Computed effects of edits to a minibinder against a Burkholderia ankyrin repeat protein

The target was an ankyrin repeat domain-containing protein from Burkholderia.

Target sequence: MSITWDGITGADVLDDAQVASRHALADAARDGAWATMLGLVAKQSSLVNATRLGGTSRYTPLHQAAYGGAPEEVVVELLQLGAWRMLRDAQGARPVDLAEQRGHRHLVALLTPQPRRFVPDGTLRDIQHHFHDMIRGRIAHLRVDALRLPELEPLLELDAKADSMWFGVPGMYGGFGYALHADGAAAVLVSKSWSRVVGGSGQRHEITADGCTLVEEGFV

Starting binder, 91 residues: MKKLEKILNKIISAANKLAQKVFEYFDTGGSKDAKKEIKEEIEELIDILEELLEEFKKEAKKNKDGFGPYKKRAEEAIDFLEDVEEMIFKK

Predicted structure:
């Protein structure tokens, strides 16, 4: 199972079962029905970092657990299922920030980010900007509104050797596989993408703080 | 028309799942388990396309125009399936 960036914020690109699952997950998480929430994520782990369809908070299940003061065991299980400590809500808050704001001190250690790589904030922001520009150019003809494009901070906690991310774009018949290489100011995001709608073309880009370079095209 | 739109969403959803499985196949070096999962997703998408065809036949008897967008989406999905077959199963 690949590690995925969900990105979907609206129901228009989902079947009825997926819409129902996402609403059930969001409701269980908001209501503190932790066992139900964990069962839904365990059944479909690609939803572990999903947010409510049509919602404005961008709370993931981990944000909800942090906000609601869930038992430590719930947070441990979410993390084992692939929840990201470094993902920000709509106000820029990470789950740990919400636990602190709400006085849930029992969760702070568990929710404190533990990066495995160092990339300066400005460098990562510039890489993300160039990555998003490339994605927008690649999918401009698809009219897929309101996608949340991949945020790169969670990659800093992932094992560089084992972890590549998948961002599937509805209607593209493809998507973007990406991984962060090297550290520090020399960090490079490698993106491999393909799209049936663009004639089946595959592309590989190397993205640094300085820009985005197409380095291979065809079947990559 | 409302039912056709729901079937279209099923196509988009199944195609998105298939695209993820194709990525995983290449990311894992082409395992037998990954190949089996791709076959299952292909069969699911084909079933949905058959559902679309049946609904298209019903709607064509009632309304002969306005099916261009649904036809385009079906053709895109079929082309995608052909690409997956060539990339993964044709040796």
């Amino acid at each position: 199972m690949s590690i995925t960036w969900d990105g979907i914020t609206g129901a228009d690109v989902l079947d009825d079962a997926q819409v129902a699952s996402r609403h059930a997950l969001a409701d269980a998480a908001r209501d503190g029905a932790w066992a139900t929430m964990l069962g839904l994520v365990a059944k479909q782990s690609s939803l572990v970092n999903a947010t409510r369809l049509g919602g404005t908070s961008r709370y993931t299940p981990l944000h909800q657990a942090a906000y609601g003061g869930a038992p430590e065991e719930v947070v441990v299980e979410l993390l084992q299922l692939g929840a990201w400590r470094m993902l920000r809500d709509a106000q820029g808050a990470r789950p740990v920030d919400l636990a602190e704001q709400r006085g849930h001190r029992h969760l702070v250690a568990l929710l404190t980010p533990q990066p495995r790589r160092f990339v300066p904030d400005g460098t990562l922001r510039d890489i993300q900007h160039h990555f998003h520009d490339m994605i927008r150019g690649r999918i401009a003809h698809l009219r897929v509104d309101a996608l949340r494009l991949p945020e790169l901070e969670p990659l800093l906690e992932l094992d560089a050797k084992a972890d590549s991310m998948w961002f599937g774009v509805p209607g593209m018949y493809g998507g973007f596989g990406y991984a962060l290489h090297a550290d520090g100011a020399a960090a490079v995001l490698v993106s491999k993408s393909w799209s049936r709608v663009v004639g089946g073309s595959g592309q590989r880009h190397e993205i640094t703080a300085d820009g985005c370079t197409l380095v291979e095209e065809g079947f990559v | 028309m409302k039912k056709l739109e729901k079937i279209l969403n099923k196509i988009i959803s199944a195609a998105n799942k298939l695209a993820q499985k194709v990525f995983e196949y290449f990311d894992t070096g082409g395992s037998k388990d990954a190949k089996k999962e791709i076959k299952e997703e292909i069969e699911e998408l084909i079933d949905i396309l058959e559902e679309l065809l049946e609904e298209f036949k019903k709607e064509a008897k009632k309304n002969k125009d306005g099916f261009g967008p649904y036809k385009k989406r079906a053709e895109e999905a079929i082309d995608f399936l052909e690409d997956v077959e060539e990339m993964i199963f044709k040796k």

All structures and outcomes were computed rather than measured and may not reflect real binding.

The mutant containing Lys10→Trp and Phe80→Leu was predicted to bind far more loosely than the starting design, which remained the current lead. In helix 1, Trp10 lay against target Asp15 and Ala17, where lysine had only grazed Asp15. In helix 3, Leu80 kept the contacts with target Tyr173 and Arg196 and added Val197. Binder Ile12 and Ala19 lost contacts, but the cause of so large a decline was unclear.

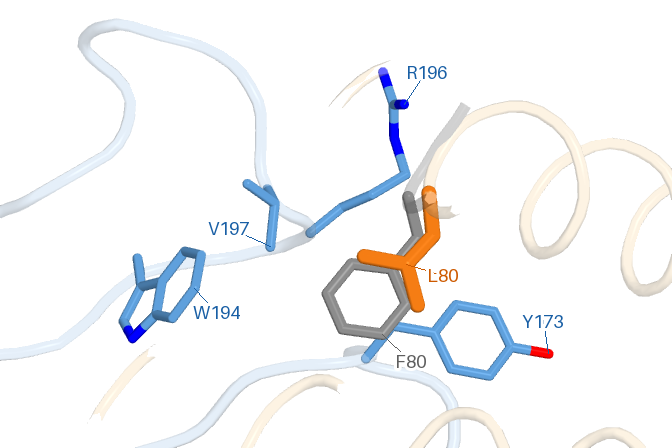
Phe80→Leu near target Tyr173, Arg196 and Val197, with the old side chain gray, the new one orange and target residues blue. Only one of the repeated predictions is pictured each time, with dashes for its possible hydrogen bonds; the text follows the consensus of the predictions, so the two can differ.

Asn9→Val with Phe80→Arg made the binder stick less tightly in the model. Val9, in helix 1, rested on target Leu14, which asparagine had only brushed. Arg80 gave up the contacts of the aromatic ring and brought a positive charge close to target Arg196, suggesting repulsion.

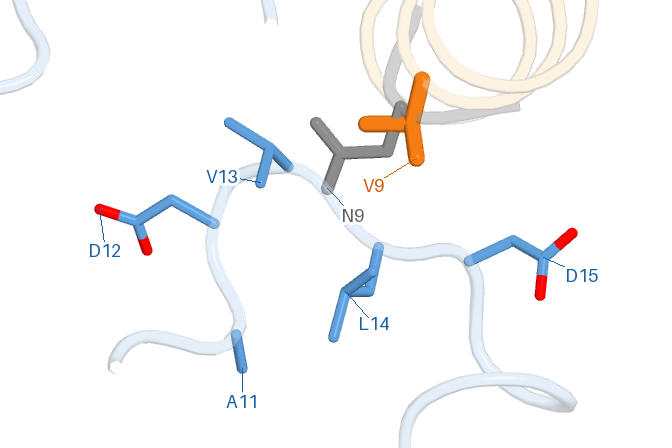
Asn9→Val beside target Asp12, Leu14 and Asp15.

Relative to the current lead, Ala15→Leu with Phe80→Tyr greatly weakened the predicted association. Leu15, in helix 1, still met target Tyr173, while Tyr80 retained Tyr173 and Arg196 and reached Val198. Binder Ser13 lost its hydrogen bond to target Asp15. Two larger side chains around Tyr173 may have shifted the binder.

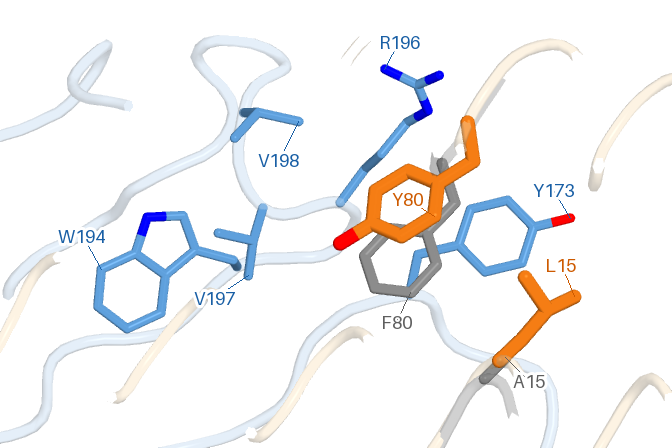
Phe80→Tyr and Ala15→Leu around target Tyr173, Arg196 and Val198.

Owing to Phe23→Met and Glu76→Gln, the modelled complex weakened sharply, and the binder could not be placed reliably. Phe23, in helix 1, had nestled among target Ser2, Met165, Trp166 and Gly177, while Glu76, in helix 3, had touched Tyr173. A flexible methionine may have been a poor substitute for the flat ring.

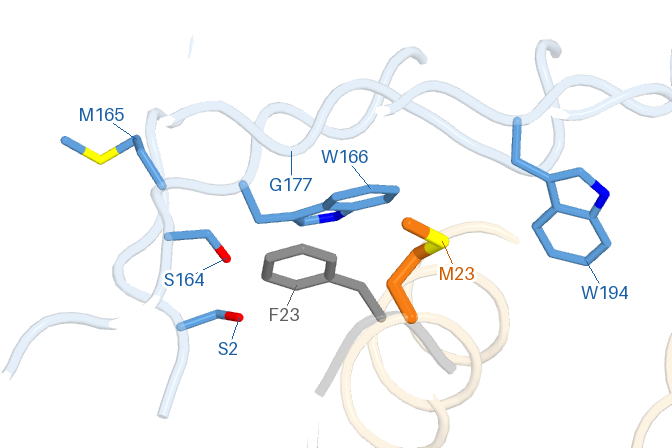
Phe23→Met among target Ser2, Met165, Trp166 and Gly177.

The combination of Lys10→Arg, Ile12→Glu and Glu24→Asn, all in helix 1, was predicted to reduce affinity. Arg10 leaned on target Asp15, but Glu12 lost the nonpolar contacts with Val13 and Pro170, a patch probably ill suited to a charge. Asn24 kept a hydrogen bond to target Ser2 but lost the bond to its backbone and the contact with Met1.

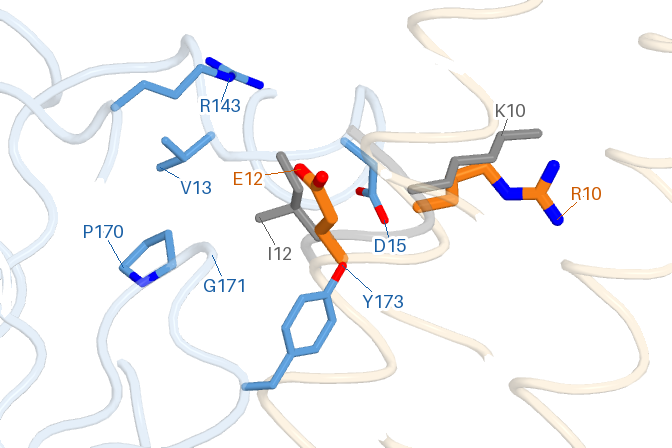
Ile12→Glu and Lys10→Arg near target Val13, Asp15 and Pro170.

The Ala15→Asp, Phe23→Leu mutant, set against the current lead, was a far weaker binder in the prediction and had no dependable binding position. Either placing a charge where alanine had met target Tyr173 or removing the ring beside target Trp166 could have been responsible.

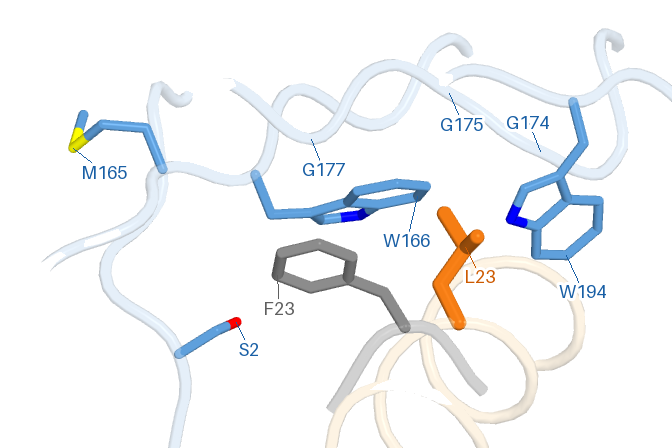
Phe23→Leu, laid onto the earlier design's pose, near target Met165, Trp166 and Gly177.

The sequence containing Asn9→Arg and Ala34→Leu was expected to bind more tightly and became the current lead. Where asparagine had only skimmed the target, Arg9 lay against Asp12, hydrogen bonded to the Leu14 backbone and formed a salt bridge with Asp16. A long, positive side chain suited this acidic stretch and was the likelier contributor, since residue 34, in helix 2, made no lasting contact before or after.

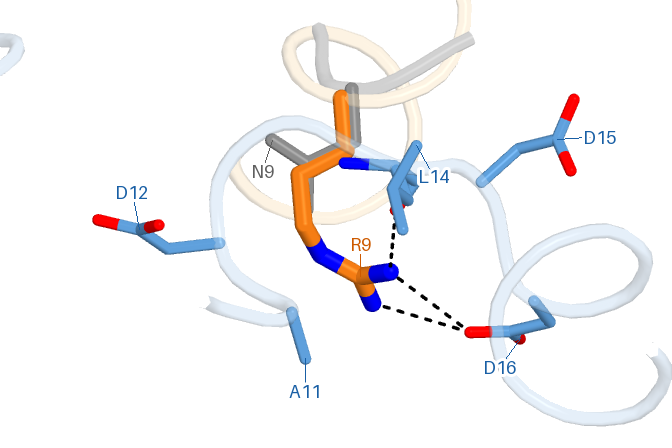
Asn9→Arg beside target Asp12, Leu14 and Asp16.

Glu24→Asp with Pro69→Glu made the modelled binder stick more tightly, and both edits were carried forward. In the preceding lead, Glu24 had only hydrogen bonded to target Ser2. The shorter Asp24 also bonded to the Ser2 backbone and nestled against Met1 and Ser2, while binder Leu34 now reached Met1. Residue 69, in helix 3, stayed clear of the target, although an effect of removing proline on the helix could not be excluded.

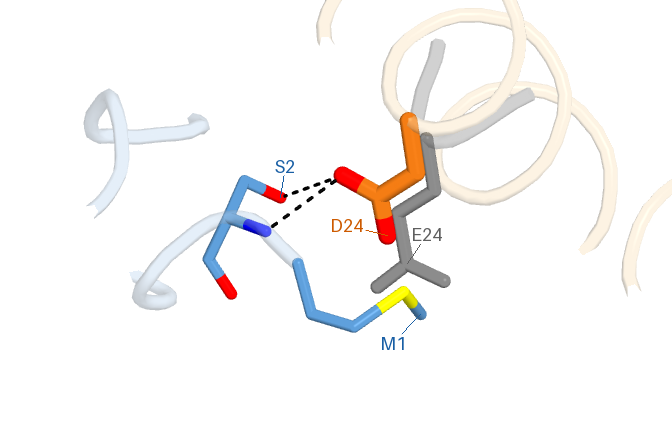
Glu24→Asp beside target Met1 and Ser2.

Compared with the current lead, Phe23→Leu with Asp83→Asn greatly weakened the computed association. Leu23 kept target Trp166 and Trp194 and gained Val197, but lost Ser2, Ser164 and Gly177, apparently covering less of the site than the ring. In helix 3, Asn83 touched target Val198 and gave up the salt bridge with Arg196.

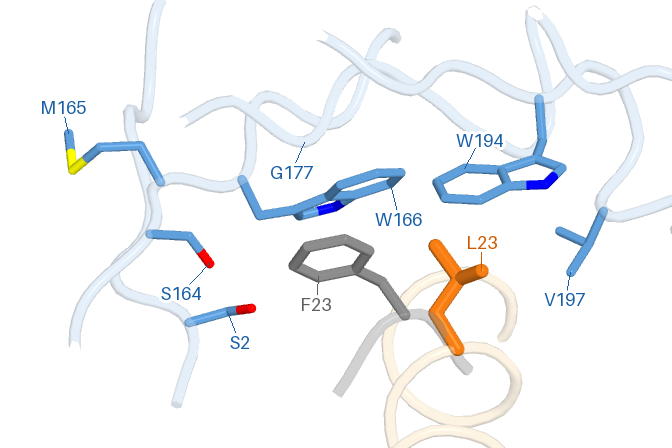
Phe23→Leu among target Ser2, Trp166, Trp194 and Val197.

With Ile12→Leu, Lys17→Tyr and Asp27→Glu in helix 1, the predicted complex strengthened, and this mutant became the current lead. Leu12 exchanged target Pro170 for Val13, and residue 17 still had no stable contact. Glu27 kept the hydrogen bond to target Ser164 and added a salt bridge with Lys192, plausibly through its longer reach. The gain came despite the loss of the salt bridge between binder Asp83 and target Arg196.

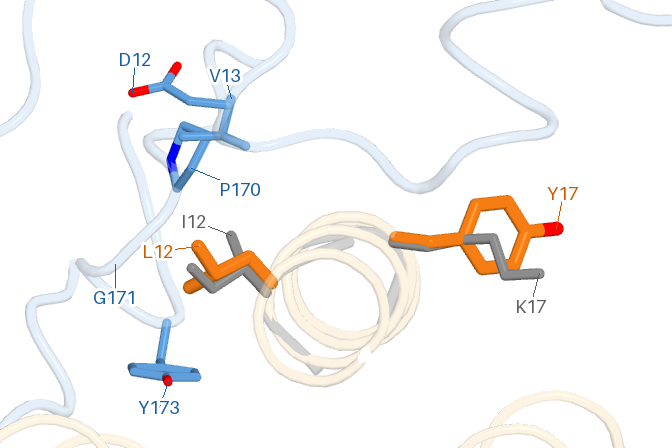
Ile12→Leu and Lys17→Tyr, with target Val13, Pro170 and Tyr173.

Arg9→Lys with Asp24→Tyr was predicted to be a strongly affinity-reducing change. Lys9 preserved the charge and the bond to the target Leu14 backbone, yet lost Asp12 and the Asp16 salt bridge. Tyr24 left target Met1 and Ser2 and hydrogen bonded to Asp163 instead. Both ends of the contact surface of helix 1 thus lost polar anchors.

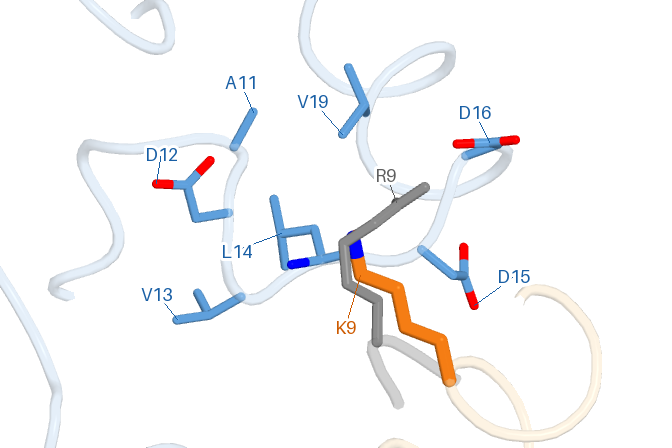
Arg9→Lys beside target Asp12, Leu14 and Asp16.

The Asn16→Tyr, Gln20→Lys mutant was computed to be roughly equivalent to the current lead and was not kept. In helix 1, Tyr16 retained target Gly168 and Pro170 and added Ile8. Lys20 stayed against target Trp166 and bonded to Ser2, trading the hydrogen bond to Thr4 for one to the Ser2 backbone. Binder Tyr17 also reached target Gln18 and Arg22, but the extra contacts brought no clear benefit.

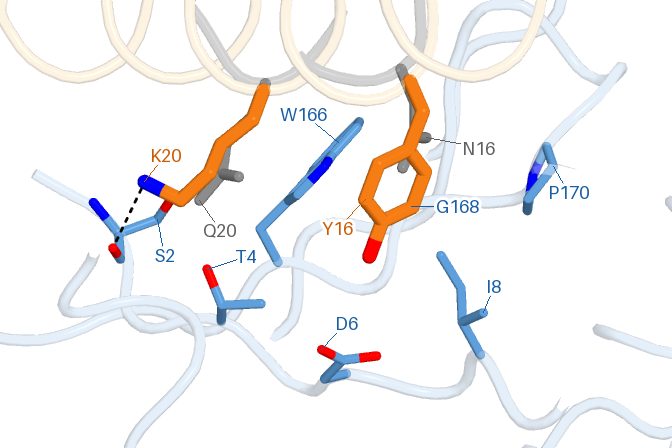
Asn16→Tyr and Gln20→Lys near target Ser2, Ile8, Trp166 and Pro170.

The sequence containing Gly66→Glu, Ala77→Val and Met87→Arg was predicted to bind more loosely. Loop residue 66 remained away from the target, and Val77, in helix 3, touched target Tyr173 as alanine had. Met87, in the same helix, had rested on target Arg196 and Val220. Arginine kept Val220 but set a like charge beside Arg196, which was probably unfavorable.

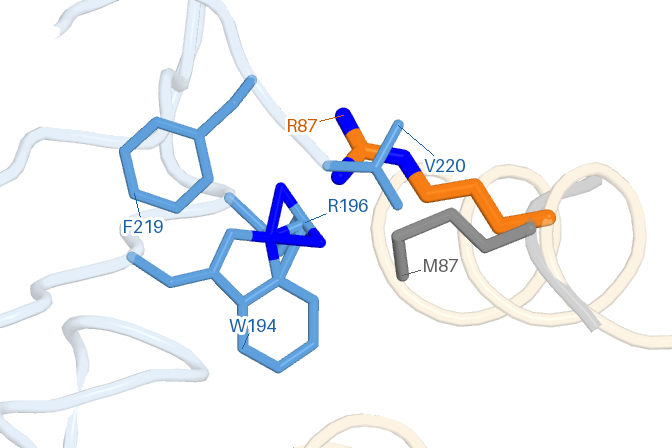
Met87→Arg near target Arg196 and Val220.

Phe23→Leu with Glu76→Tyr made the binder stick far less tightly in the model. Leu23 held only target Trp166 and Trp194, and the neighboring binder residues Gln20 and Asp24 lost hydrogen bonds to target Thr4 and the Ser2 backbone, respectively. Tyr76 kept target Tyr173 and exchanged Val197 for Arg196. The pattern suggested that the Phe23 ring helped seat this part of helix 1.

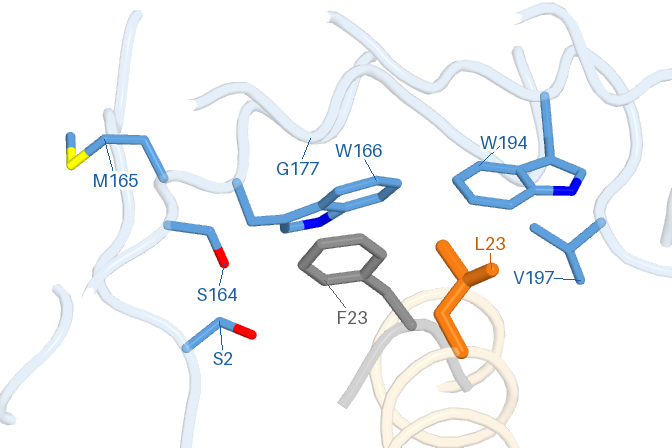
Phe23→Leu among target Ser2, Ser164, Trp166 and Trp194.

Relative to the current lead, Ala19→Pro, Asp24→Met and Met87→Lys greatly weakened the predicted association. Pro19 added target Tyr173 and Val197 to its contact with Gly174, but proline lacks a backbone hydrogen bond donor and may have distorted helix 1. Met24 lost the hydrogen bonds to target Ser2, and Lys87 left Arg196 and Val220 for Val198.

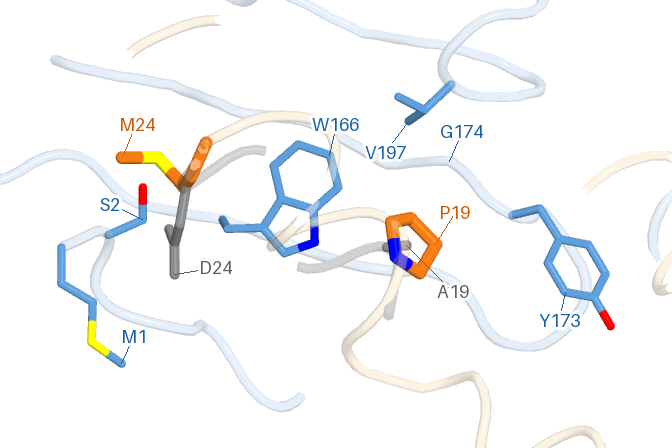
Ala19→Pro and Asp24→Met near target Ser2, Tyr173 and Gly174.

Owing to Leu12→Tyr and Leu34→Glu, the computed complex weakened. Tyr12 moved from target Val13 to Gly171 and Tyr173, and Glu34 lost the nonpolar contact with Met1. Binder Arg9 also lost its bonds to the target Leu14 backbone and Asp16, perhaps because the bulky tyrosine displaced that end of the helix.

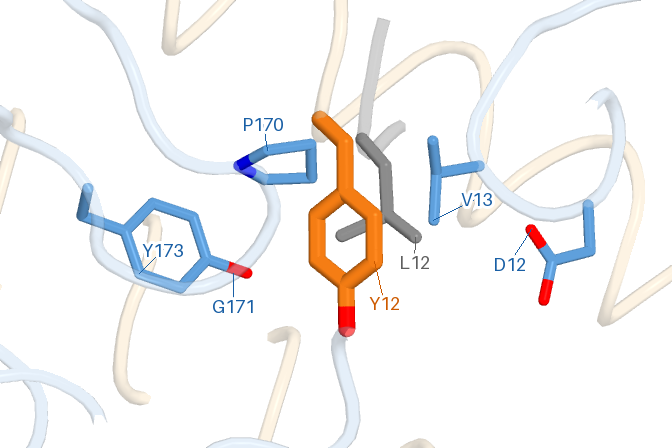
Leu12→Tyr near target Val13, Gly171 and Tyr173.

The combination of Ala19→Ile, Lys21→Trp and Phe23→Leu was predicted to reduce affinity severely, leaving no trustworthy placement of the binder. Ala19 had sat against target Gly174, where a branched side chain may not have fitted, and Lys21, also in helix 1, had only grazed Met1. The ring beside target Trp166 and Trp194 was again absent.

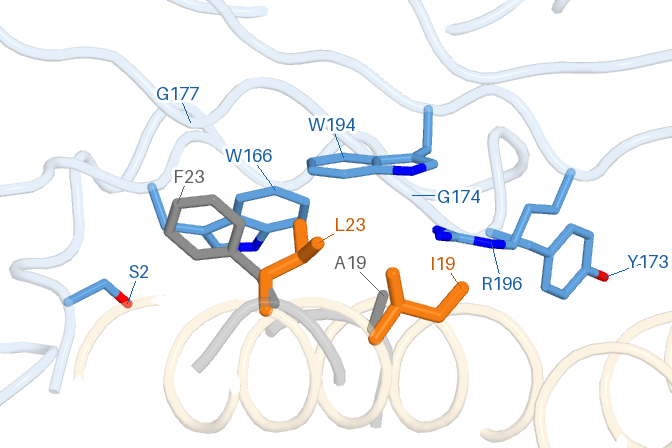
Phe23→Leu and Ala19→Ile, laid onto the earlier design's pose, near target Trp166, Gly174 and Trp194.

The best design overall carried Asn9→Arg, Ile12→Leu, Lys17→Tyr, Glu24→Asp, Asp27→Glu, Ala34→Leu and Pro69→Glu. It was predicted to bind far better than the starting design, and its interface was modelled with confidence.

Final sequence: MKKLEKILRKILSAANYLAQKVFDYFETGGSKDLKKEIKEEIEELIDILEELLEEFKKEAKKNKDGFGEYKKRAEEAIDFLEDVEEMIFKK

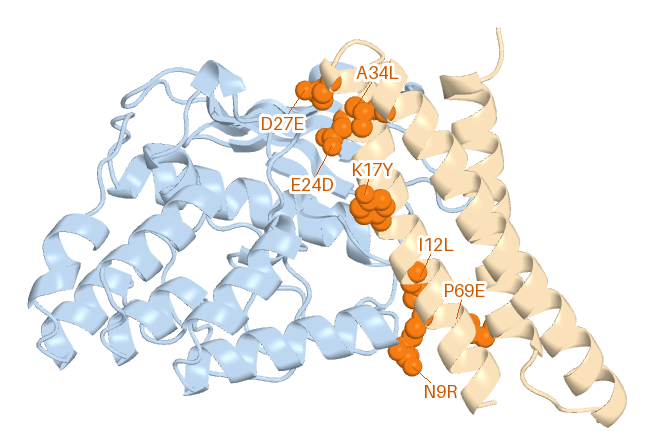
The final complex, with the target pale blue, the binder pale orange and side chains that differ from the start as orange spheres.

Because every mutant combined edits, the preferences at single positions remained inferences. The predictions favored an interface carried mainly by binder helix 1, with Phe23 against target Trp166 and Trp194; every mutant lacking that ring fared much worse. They also favored small residues at 15 and 19, facing target Tyr173 and Gly174, and a medium-sized aliphatic residue at 12. Around this core, the preferred polar anchors were Arg9 for the target's acidic Asp12–Asp16 stretch, Asp24 for Ser2, and Glu27 for Ser164 and Lys192, while positions 16 and 20 appeared more tolerant.

Outside helix 1, the predictions favored Leu34 beside target Met1, Phe80 against Tyr173 and Arg196, and Met87 against Arg196 and Val220. They argued against positive charge at binder positions 80 and 87, an acidic or aromatic residue at 12, bulky or nonpolar residues at 24, and proline in the middle of helix 1.